Interviewer: The target is a UPF0033 domain-containing protein from Methanomicrobiales: MHADRYVDCKGSFCQAPMFMLKDGMDPLERGSILKVDVDAEATKEDVKVWAKRMGHEVVETEKASGVTTFYIRKAGT

The starting binder is a nanobody: EVQLVESGGGLVQTGDSLRLSCAASGSDLSDTSTAWFRQAPGKQRELVARVKSDGDTDYADFAKVRFTISRDTAKQTVYLQMSSLRPEDTAVYYCAVMHSNKLYWGQGTQVTVSS

Folding the sequences together gives this model.
């Protein structure tokens, strides 16, 4: 799936992934797609919770070799 | 290669002020986001403040009143001005920068606030 911006959260922990998600999403226009790679189990859940809280949509999820890739569409509001 | 070196930490007393510095090389701070994180003994590393590539800043709730993040892009340095320090602020403070879609860390500088 095509993405407008990518952040690599592999190896990230605690509040670092949330900082990286905000950094990746902030410059995007409404409807744009952020691609995120995550390998820590706690971070995989945190990404989904964050996206829902912000009103963003996880439009695709891919899994390979212990890495989960989220494709998250930026909400308009 | 991105390198970050924190300095300015030390032992201070409750109520003191302290300014931390983070010297960056290998990345242009005007093109990226930079942040300060901290980690107290036995606790998770937490965000303190960030400055975005456009210069806008964000703060954690505990830092909003007492801490100020700033940067000098000519010197490629990010600062954290901390005031009214409390024992709860005791932690290793880390500088972090986004570069090429990844987050890079400095070695950390210890801040210890005695009562």
């Amino acid at each position: 799936m095509h993405a407008d911006r990518y952040v690599d959260c592999k190896g990230s922990f605690c509040q670092a992934p949330m900082f990286m998600l905000k950094d990746g999403m902030d410059p995007l226009e409404r409807g744009s797609i952020l691609k995120v790679d995550v390998d820590a189990e706690a971070t995989k859940e945190d990404v989904k919770v964050w996206a829902k809280r912000m009103g963003h949509e996880v439009v695709e999820t891919e899994k390979a070799s212990g890495v989960t890739t989220f494709y998250i569409r930026k909400a308009g509001t | 290669e991105v390198q970050l070196v924190e300095s300015g930490g030390g032992l201070v007393q409750t109520g003191d002020s302290l300014r931390l510095s983070c010297a960056a090389s290998g990345s242009d701070l005007s093109d990226t986001s930079t942040a300060w994180f901290r980690q107290a003994p036995g606790k998770q590393r937490e965000l303190v403040a960030r400055v975005k590539s456009d210069g806008d800043t964000d703060y954690a709730d505990f830092a909003k009143v007492r801490f100020t993040i700033s940067r000098d892009t000519a010197k490629q340095t990010v600062y954290l001005q901390m005031s009214s320090l409390r024992p709860e602020d005791t932690a290793v403070y880390y500088c972090a920068v986004m570069h090429s879609n990844k987050l890079y860390w400095g070695q950390g500088t210890q801040v210890t606030v005695s009562s």

Where do they meet?

Designer: Mostly on a helical surface of the target, where Ala16, Phe19 and Met20 offer a hydrophobic patch and Lys22, Asp23 and Asp26 offer charges. The nanobody covers the patch with both CDR and framework residues, and its CDR3 also reaches a target strand carrying Tyr6 and Asp8. Numbering is sequential along each chain, with no antibody scheme. Every structure and change in binding here comes from computer prediction, not laboratory measurement.

Interviewer: What does the first round change?

Designer: Binder arginine 50 to histidine and methionine 98 to arginine. Arg50, in CDR2, lies against the target's Phe19 and Lys22 and forms a salt bridge with Asp26. Met98, in CDR3, touches the target's Phe19, Met20 and Asp23.

The modelled interaction gets far weaker, with no reliable placement for the binder. Putting a charge against the hydrophobic patch may be costly, but the two swaps can't be separated. The starting design remains the incumbent, the best so far.

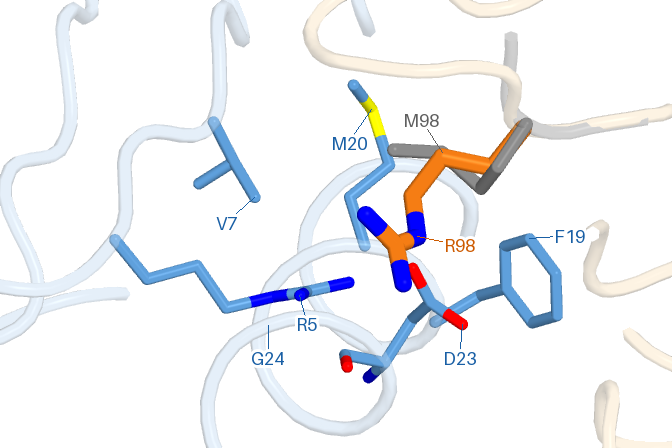
Methionine 98 to arginine, overlaid on the earlier pose, with the old side chain gray, the new one orange and target residues, including Phe19, Met20 and Asp23, blue. In every panel, a dashed line is a polar contact in that particular model; the text follows the consensus of the predictions, so the two can differ.

Interviewer: What about serine 33 to phenylalanine?

Designer: The binder's Ser33, in CDR1, hydrogen bonds to the target's Asp23. The swap is predicted to be very harmful, leaving the binding geometry uncertain. A phenyl ring can't replace that bond and probably crowds the aspartate.

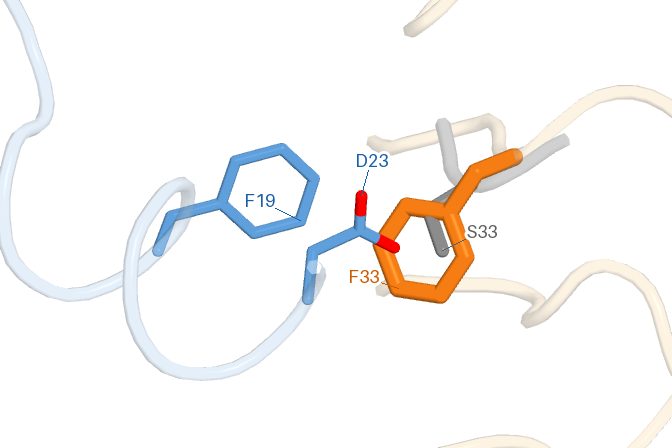
Serine 33 to phenylalanine, beside target Phe19 and Asp23.

Interviewer: And aspartate 28 to threonine together with serine 33 to valine?

Designer: Both are in CDR1, where Asp28 has no lasting contact with the target and Ser33 has its bond to Asp23. The modelled interaction weakens greatly, and no clear arrangement emerges. I suspect valine's lack of a hydroxyl, though neither swap is tested alone.

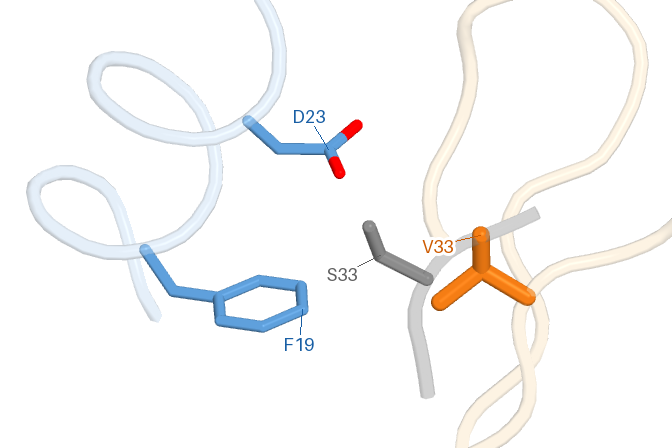
Serine 33 to valine, with target Phe19 and Asp23.

Interviewer: How does arginine 50 to asparagine fare?

Designer: It replaces the binder side chain that spans the target's Phe19, Lys22 and Asp26. The prediction is that this is very harmful, and there are no trustworthy new contacts to describe. Asparagine is short and polar, so it may cover too little of Phe19 and Lys22.

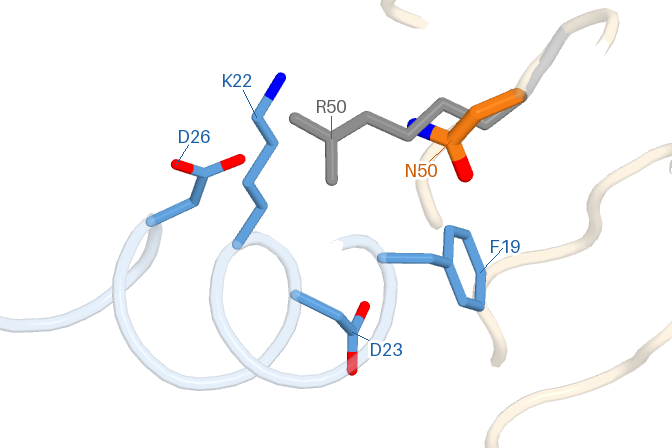
Arginine 50 to asparagine, overlaid on the earlier pose near target Phe19, Lys22 and Asp26.

Interviewer: And arginine 50 to tyrosine?

Designer: The same packing and the salt bridge to the target's Asp26 are at stake. The modelled interaction gets stronger, and this design becomes the incumbent.

Tyr50 still rests against the target's Phe19 and Lys22, but the salt bridge is gone, and the binder's Met98 loses contact with Phe19. So this position can do without a charge. A broad ring plausibly suits both the target's phenyl ring and the hydrocarbon stem of its lysine.

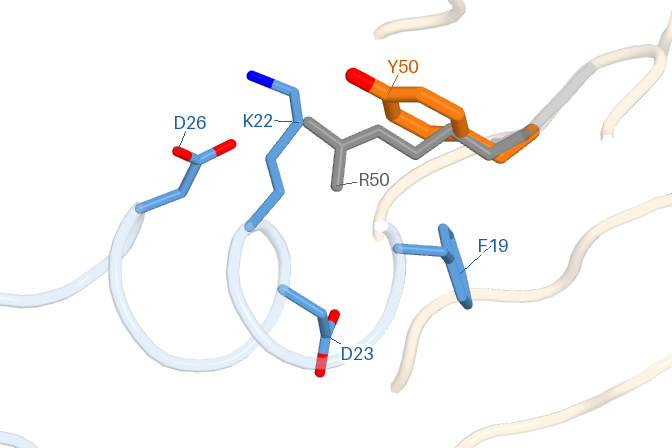
Arginine 50 to tyrosine, among target Phe19, Lys22, Asp23 and Asp26.

Interviewer: With Tyr50 carried forward, what comes of alanine 35 to isoleucine plus leucine 103 to phenylalanine?

Designer: Ala35, in CDR1, touches the target's Phe19, while Leu103, in CDR3, sits against Ala16, Phe19 and Met20. Together the swaps make the modelled interaction much weaker, and the binder has no dependable position. Both add bulk around Phe19, which suggests overpacking, but this round can't apportion the blame.

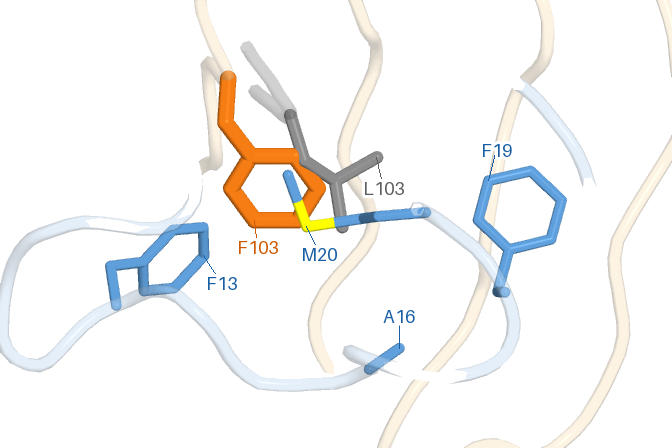
Leucine 103 to phenylalanine, with target Phe13, Ala16, Phe19 and Met20.

Interviewer: What does leucine 103 to valine do?

Designer: It shortens the binder residue touching all three members of the hydrophobic patch. That is predicted to be highly harmful, with no convincing complex. Valine is also hydrophobic, but it branches nearer the backbone and probably can't fill the space leucine does.

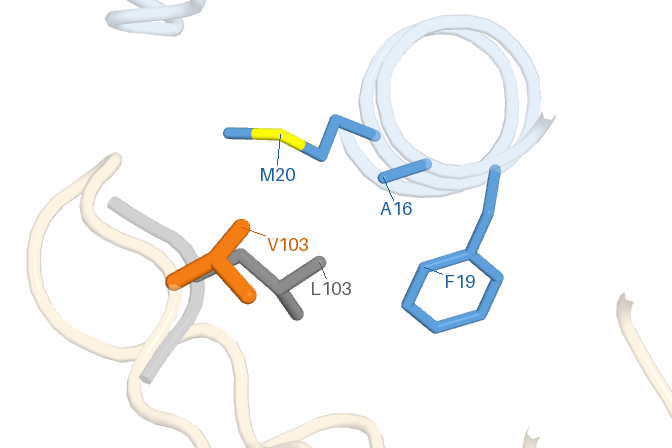
Leucine 103 to valine, overlaid on the earlier pose against target Ala16, Phe19 and Met20.

Interviewer: How about serine 33 to glycine?

Designer: That removes the binder side chain bonded to the target's Asp23. The modelled interaction becomes far weaker and the docking uncertain. Glycine can't crowd anything, so bulk alone doesn't explain this position. The missing hydroxyl is the likelier common cause, perhaps compounded here by a looser loop.

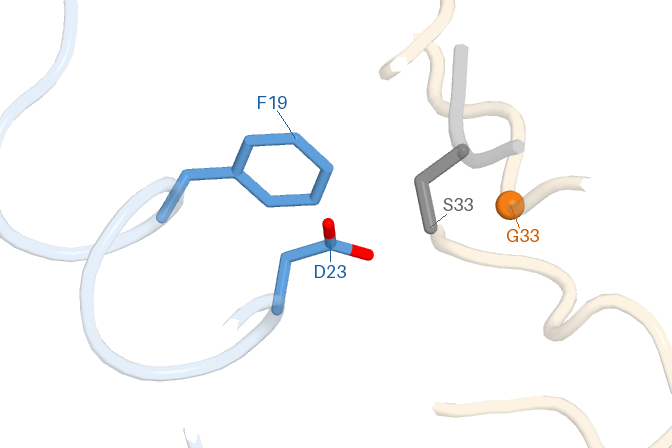
Serine 33 to glycine, near target Phe19 and Asp23.

Interviewer: What happens with lysine 102 to asparagine?

Designer: Lys102, in CDR3, lies against Asp8 on the target's strand and makes a salt bridge with it. Replacing it is predicted to be very harmful, and the binder's placement becomes unreliable. Asparagine presumably lacks both the charge and the reach for that pairing.

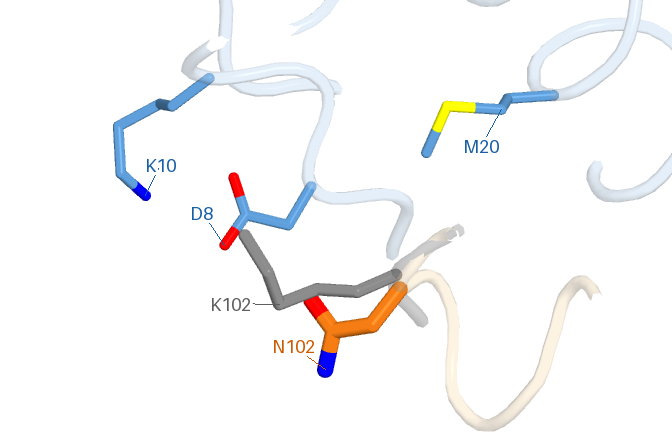
Lysine 102 to asparagine, overlaid on the earlier pose by target Asp8, Lys10 and Met20.

Interviewer: And leucine 103 to phenylalanine on its own?

Designer: The binder keeps Ala35 this time, and only the leucine on the target's Ala16, Phe19 and Met20 changes. The modelled interaction gets much weaker, without a credible arrangement. This swap therefore suffices to do the damage, while the effect of isoleucine at 35 stays unknown. With valine and phenylalanine both disfavored, the patch seems to select for leucine's shape.

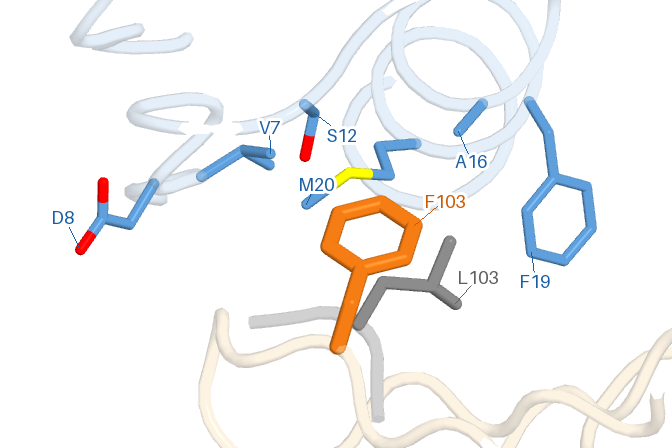
Leucine 103 to phenylalanine, overlaid on the earlier pose among target residues including Ala16, Phe19 and Met20.

Interviewer: What happens with lysine 102 to arginine?

Designer: The binder's lysine has the target's Asp8 as its partner, through packing and charge. This swap is predicted to be helpful, so Arg102 joins Tyr50 in the incumbent.

Arginine keeps both interactions with Asp8 and also touches Phe13, in a target loop. Elsewhere, the binder's framework Leu47 gains contact with Phe19. The likely advantage is arginine's flat guanidinium group, which preserves the positive charge while offering a surface to an aromatic ring.

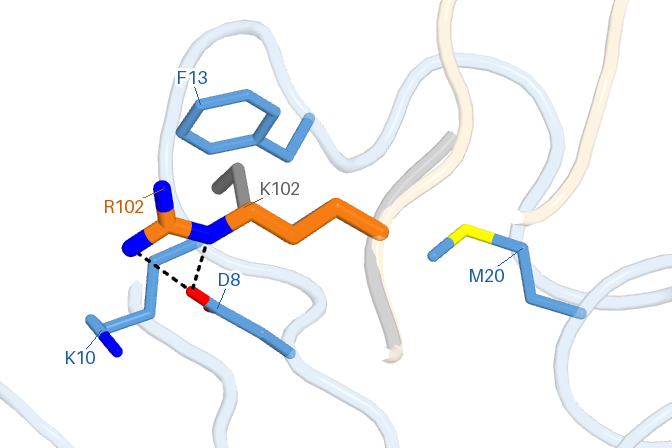
Lysine 102 to arginine, with target Asp8, Lys10, Phe13 and Met20.

Interviewer: What about serine 100 to glutamate along with asparagine 101 to glycine?

Designer: Both are in CDR3. Ser100 makes no persistent target contact, whereas Asn101 touches the target's Tyr6 and shares a backbone-to-backbone hydrogen bond with Asp8. The modelled interaction strengthens, and both swaps enter the incumbent.

Glu100 has no regular partner either, and Gly101 keeps the backbone bond but gives up Tyr6. The contacts don't explain the gain. Glycine might let the loop bend more comfortably, but neither swap can take the credit alone.

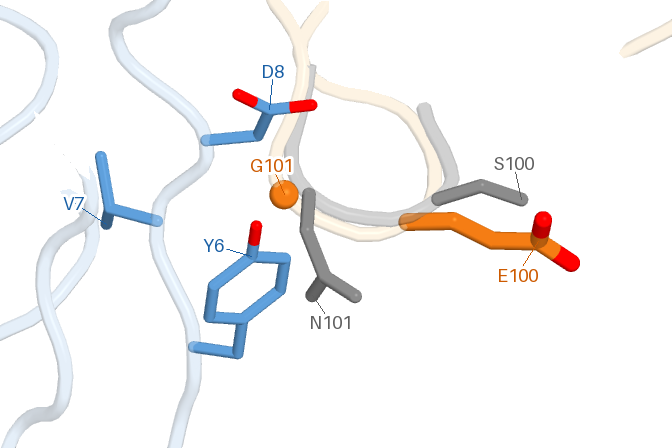
Serine 100 to glutamate and asparagine 101 to glycine, beside target Tyr6, Val7 and Asp8.

Interviewer: How does tyrosine 104 to serine turn out?

Designer: In the incumbent, this CDR3 tyrosine leans on the target's Phe13. The modelled interaction gets weaker, though less drastically than in the earlier losses, and Tyr104 stays. Ser104 has no consistent contact with the target, which suggests that the meeting of the two rings is useful.

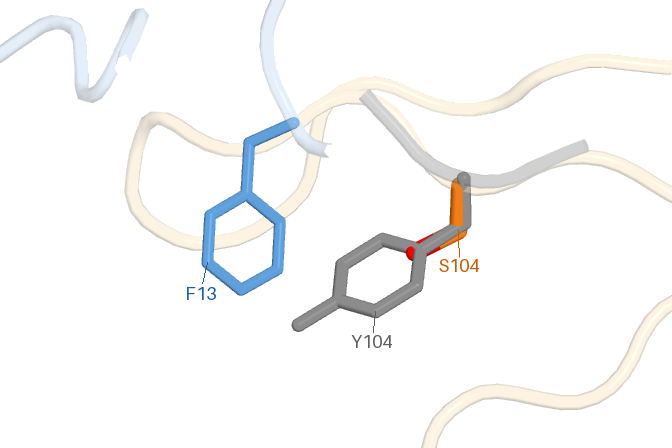
Tyrosine 104 to serine, next to target Phe13.

Interviewer: And arginine 102 to phenylalanine?

Designer: The binder's Arg102 touches the target's Phe13 and Asp8, forming a salt bridge with the latter. The swap is predicted to be severely harmful, leaving no well-defined complex. A ring might suit Phe13, but it can't pair with a carboxylate. Lysine and arginine both serve here while asparagine and phenylalanine don't, which points to a need for a long, positive side chain.

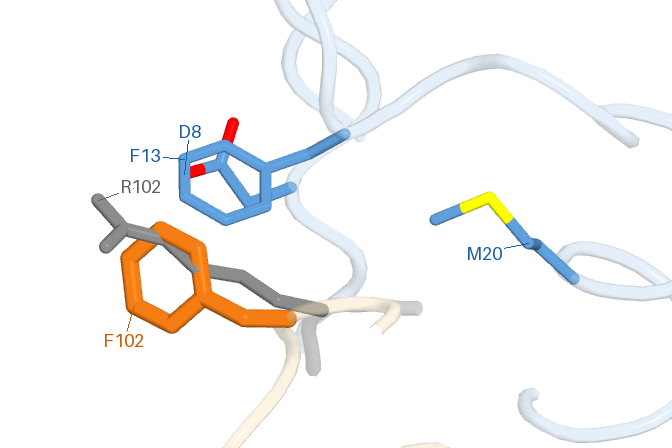
Arginine 102 to phenylalanine, overlaid on the earlier pose with target Asp8, Phe13 and Met20.

Interviewer: What comes of serine 33 to proline with tyrosine 104 to asparagine?

Designer: Those binder residues contact the target's Asp23 and Phe13, respectively. The modelled interaction is far weaker, and its geometry is unresolved. Proline lacks the hydroxyl and constrains the backbone, and asparagine lacks the ring, so either or both could be responsible.

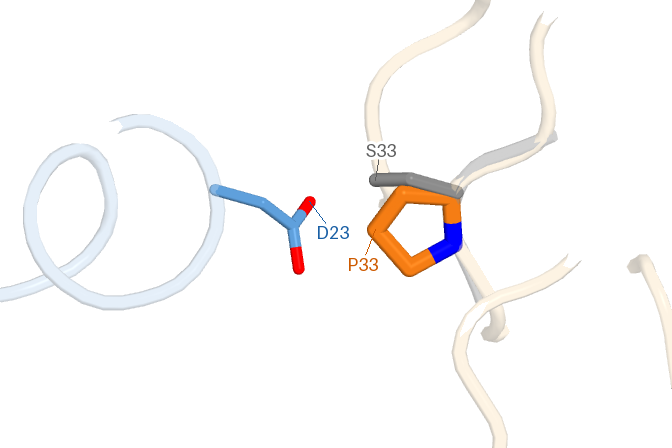
Serine 33 to proline, overlaid on the earlier pose near target Asp23.

Interviewer: How does serine 33 to phenylalanine fare in the present incumbent?

Designer: The binder's serine still bonds to the target's Asp23, now with CDR2 and CDR3 altered. The swap is again predicted to be very harmful, with no reliable docking. The gains elsewhere apparently can't make up for trading that bond for a bulky ring.

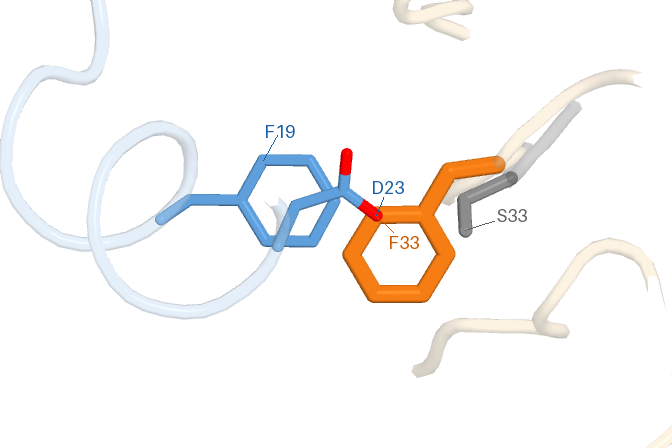
Serine 33 to phenylalanine, overlaid on the earlier pose beside target Phe19 and Asp23.

Interviewer: And serine 33 to histidine?

Designer: Here a polar ring replaces the binder hydroxyl that meets the target's Asp23. The modelled interaction weakens sharply, and no new contacts can be trusted. Histidine can donate a hydrogen bond, but it is probably too large to do so from where serine does.

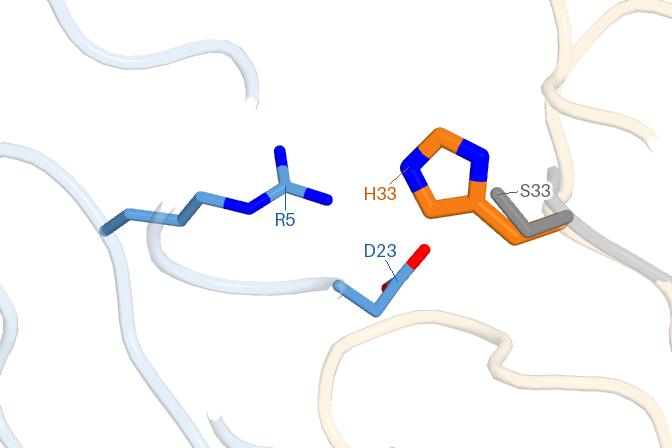
Serine 33 to histidine, overlaid on the earlier pose with target Arg5 and Asp23.

Interviewer: What does glycine 101 to serine do?

Designer: The binder's Gly101 holds the backbone hydrogen bond to the target's Asp8. This is predicted to be very harmful, so the incumbent stands.

Ser101 instead makes a backbone hydrogen bond with the target's Lys22, and the binder's Leu103 loses Ala16, suggesting that the nanobody shifts. The loop may prefer glycine's flexibility, but asparagine sits here earlier, beside Ser100, with the Asp8 bond intact. A simple ban on side chains therefore isn't the explanation.

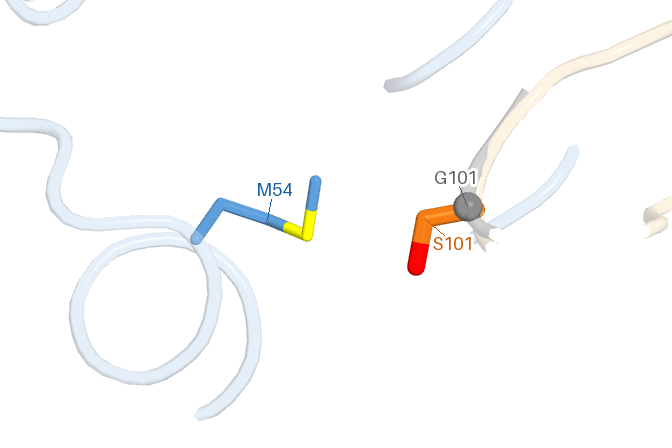
Glycine 101 to serine, with the old binder overlaid on the new pose near target Met54.

Interviewer: Which design comes out best overall?

Designer: The one carrying arginine 50 to tyrosine, serine 100 to glutamate, asparagine 101 to glycine and lysine 102 to arginine. Its modelled interaction is far stronger than the starting design's, and its interface is predicted with confidence.

Its sequence is: EVQLVESGGGLVQTGDSLRLSCAASGSDLSDTSTAWFRQAPGKQRELVAYVKSDGDTDYADFAKVRFTISRDTAKQTVYLQMSSLRPEDTAVYYCAVMHEGRLYWGQGTQVTVSS

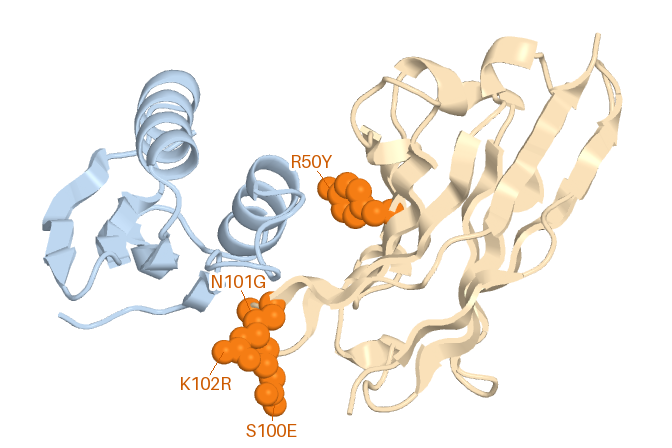
The whole final complex, with the target pale blue, the binder pale orange and side chains that differ from the start as orange spheres.

Interviewer: So what does this target want from a binder?

Designer: The predictions favor a closely fitted cover for the target's Ala16, Phe19 and Met20. That means leucine at binder position 103 and tyrosine at 50, where a broad ring does better than a salt bridge. The binder's Ala35, Phe37, Leu47, Met98 and Trp105 complete the cover, and its Lys52 pairs with the target's Asp26, though none of these is varied alone.

Around the patch, they favor serine's small hydroxyl at 33 for the target's Asp23, a long positive side chain at 102, preferably arginine, for Asp8, and tyrosine's ring at 104 for Phe13. Binder position 101 should keep its backbone bond to Asp8, and the best version seen has glycine there with glutamate at 100.

They disfavor every replacement tried for Ser33, a smaller or bulkier residue at 103, a neutral one at 102, serine at 101, and short polar side chains at 50 or 104.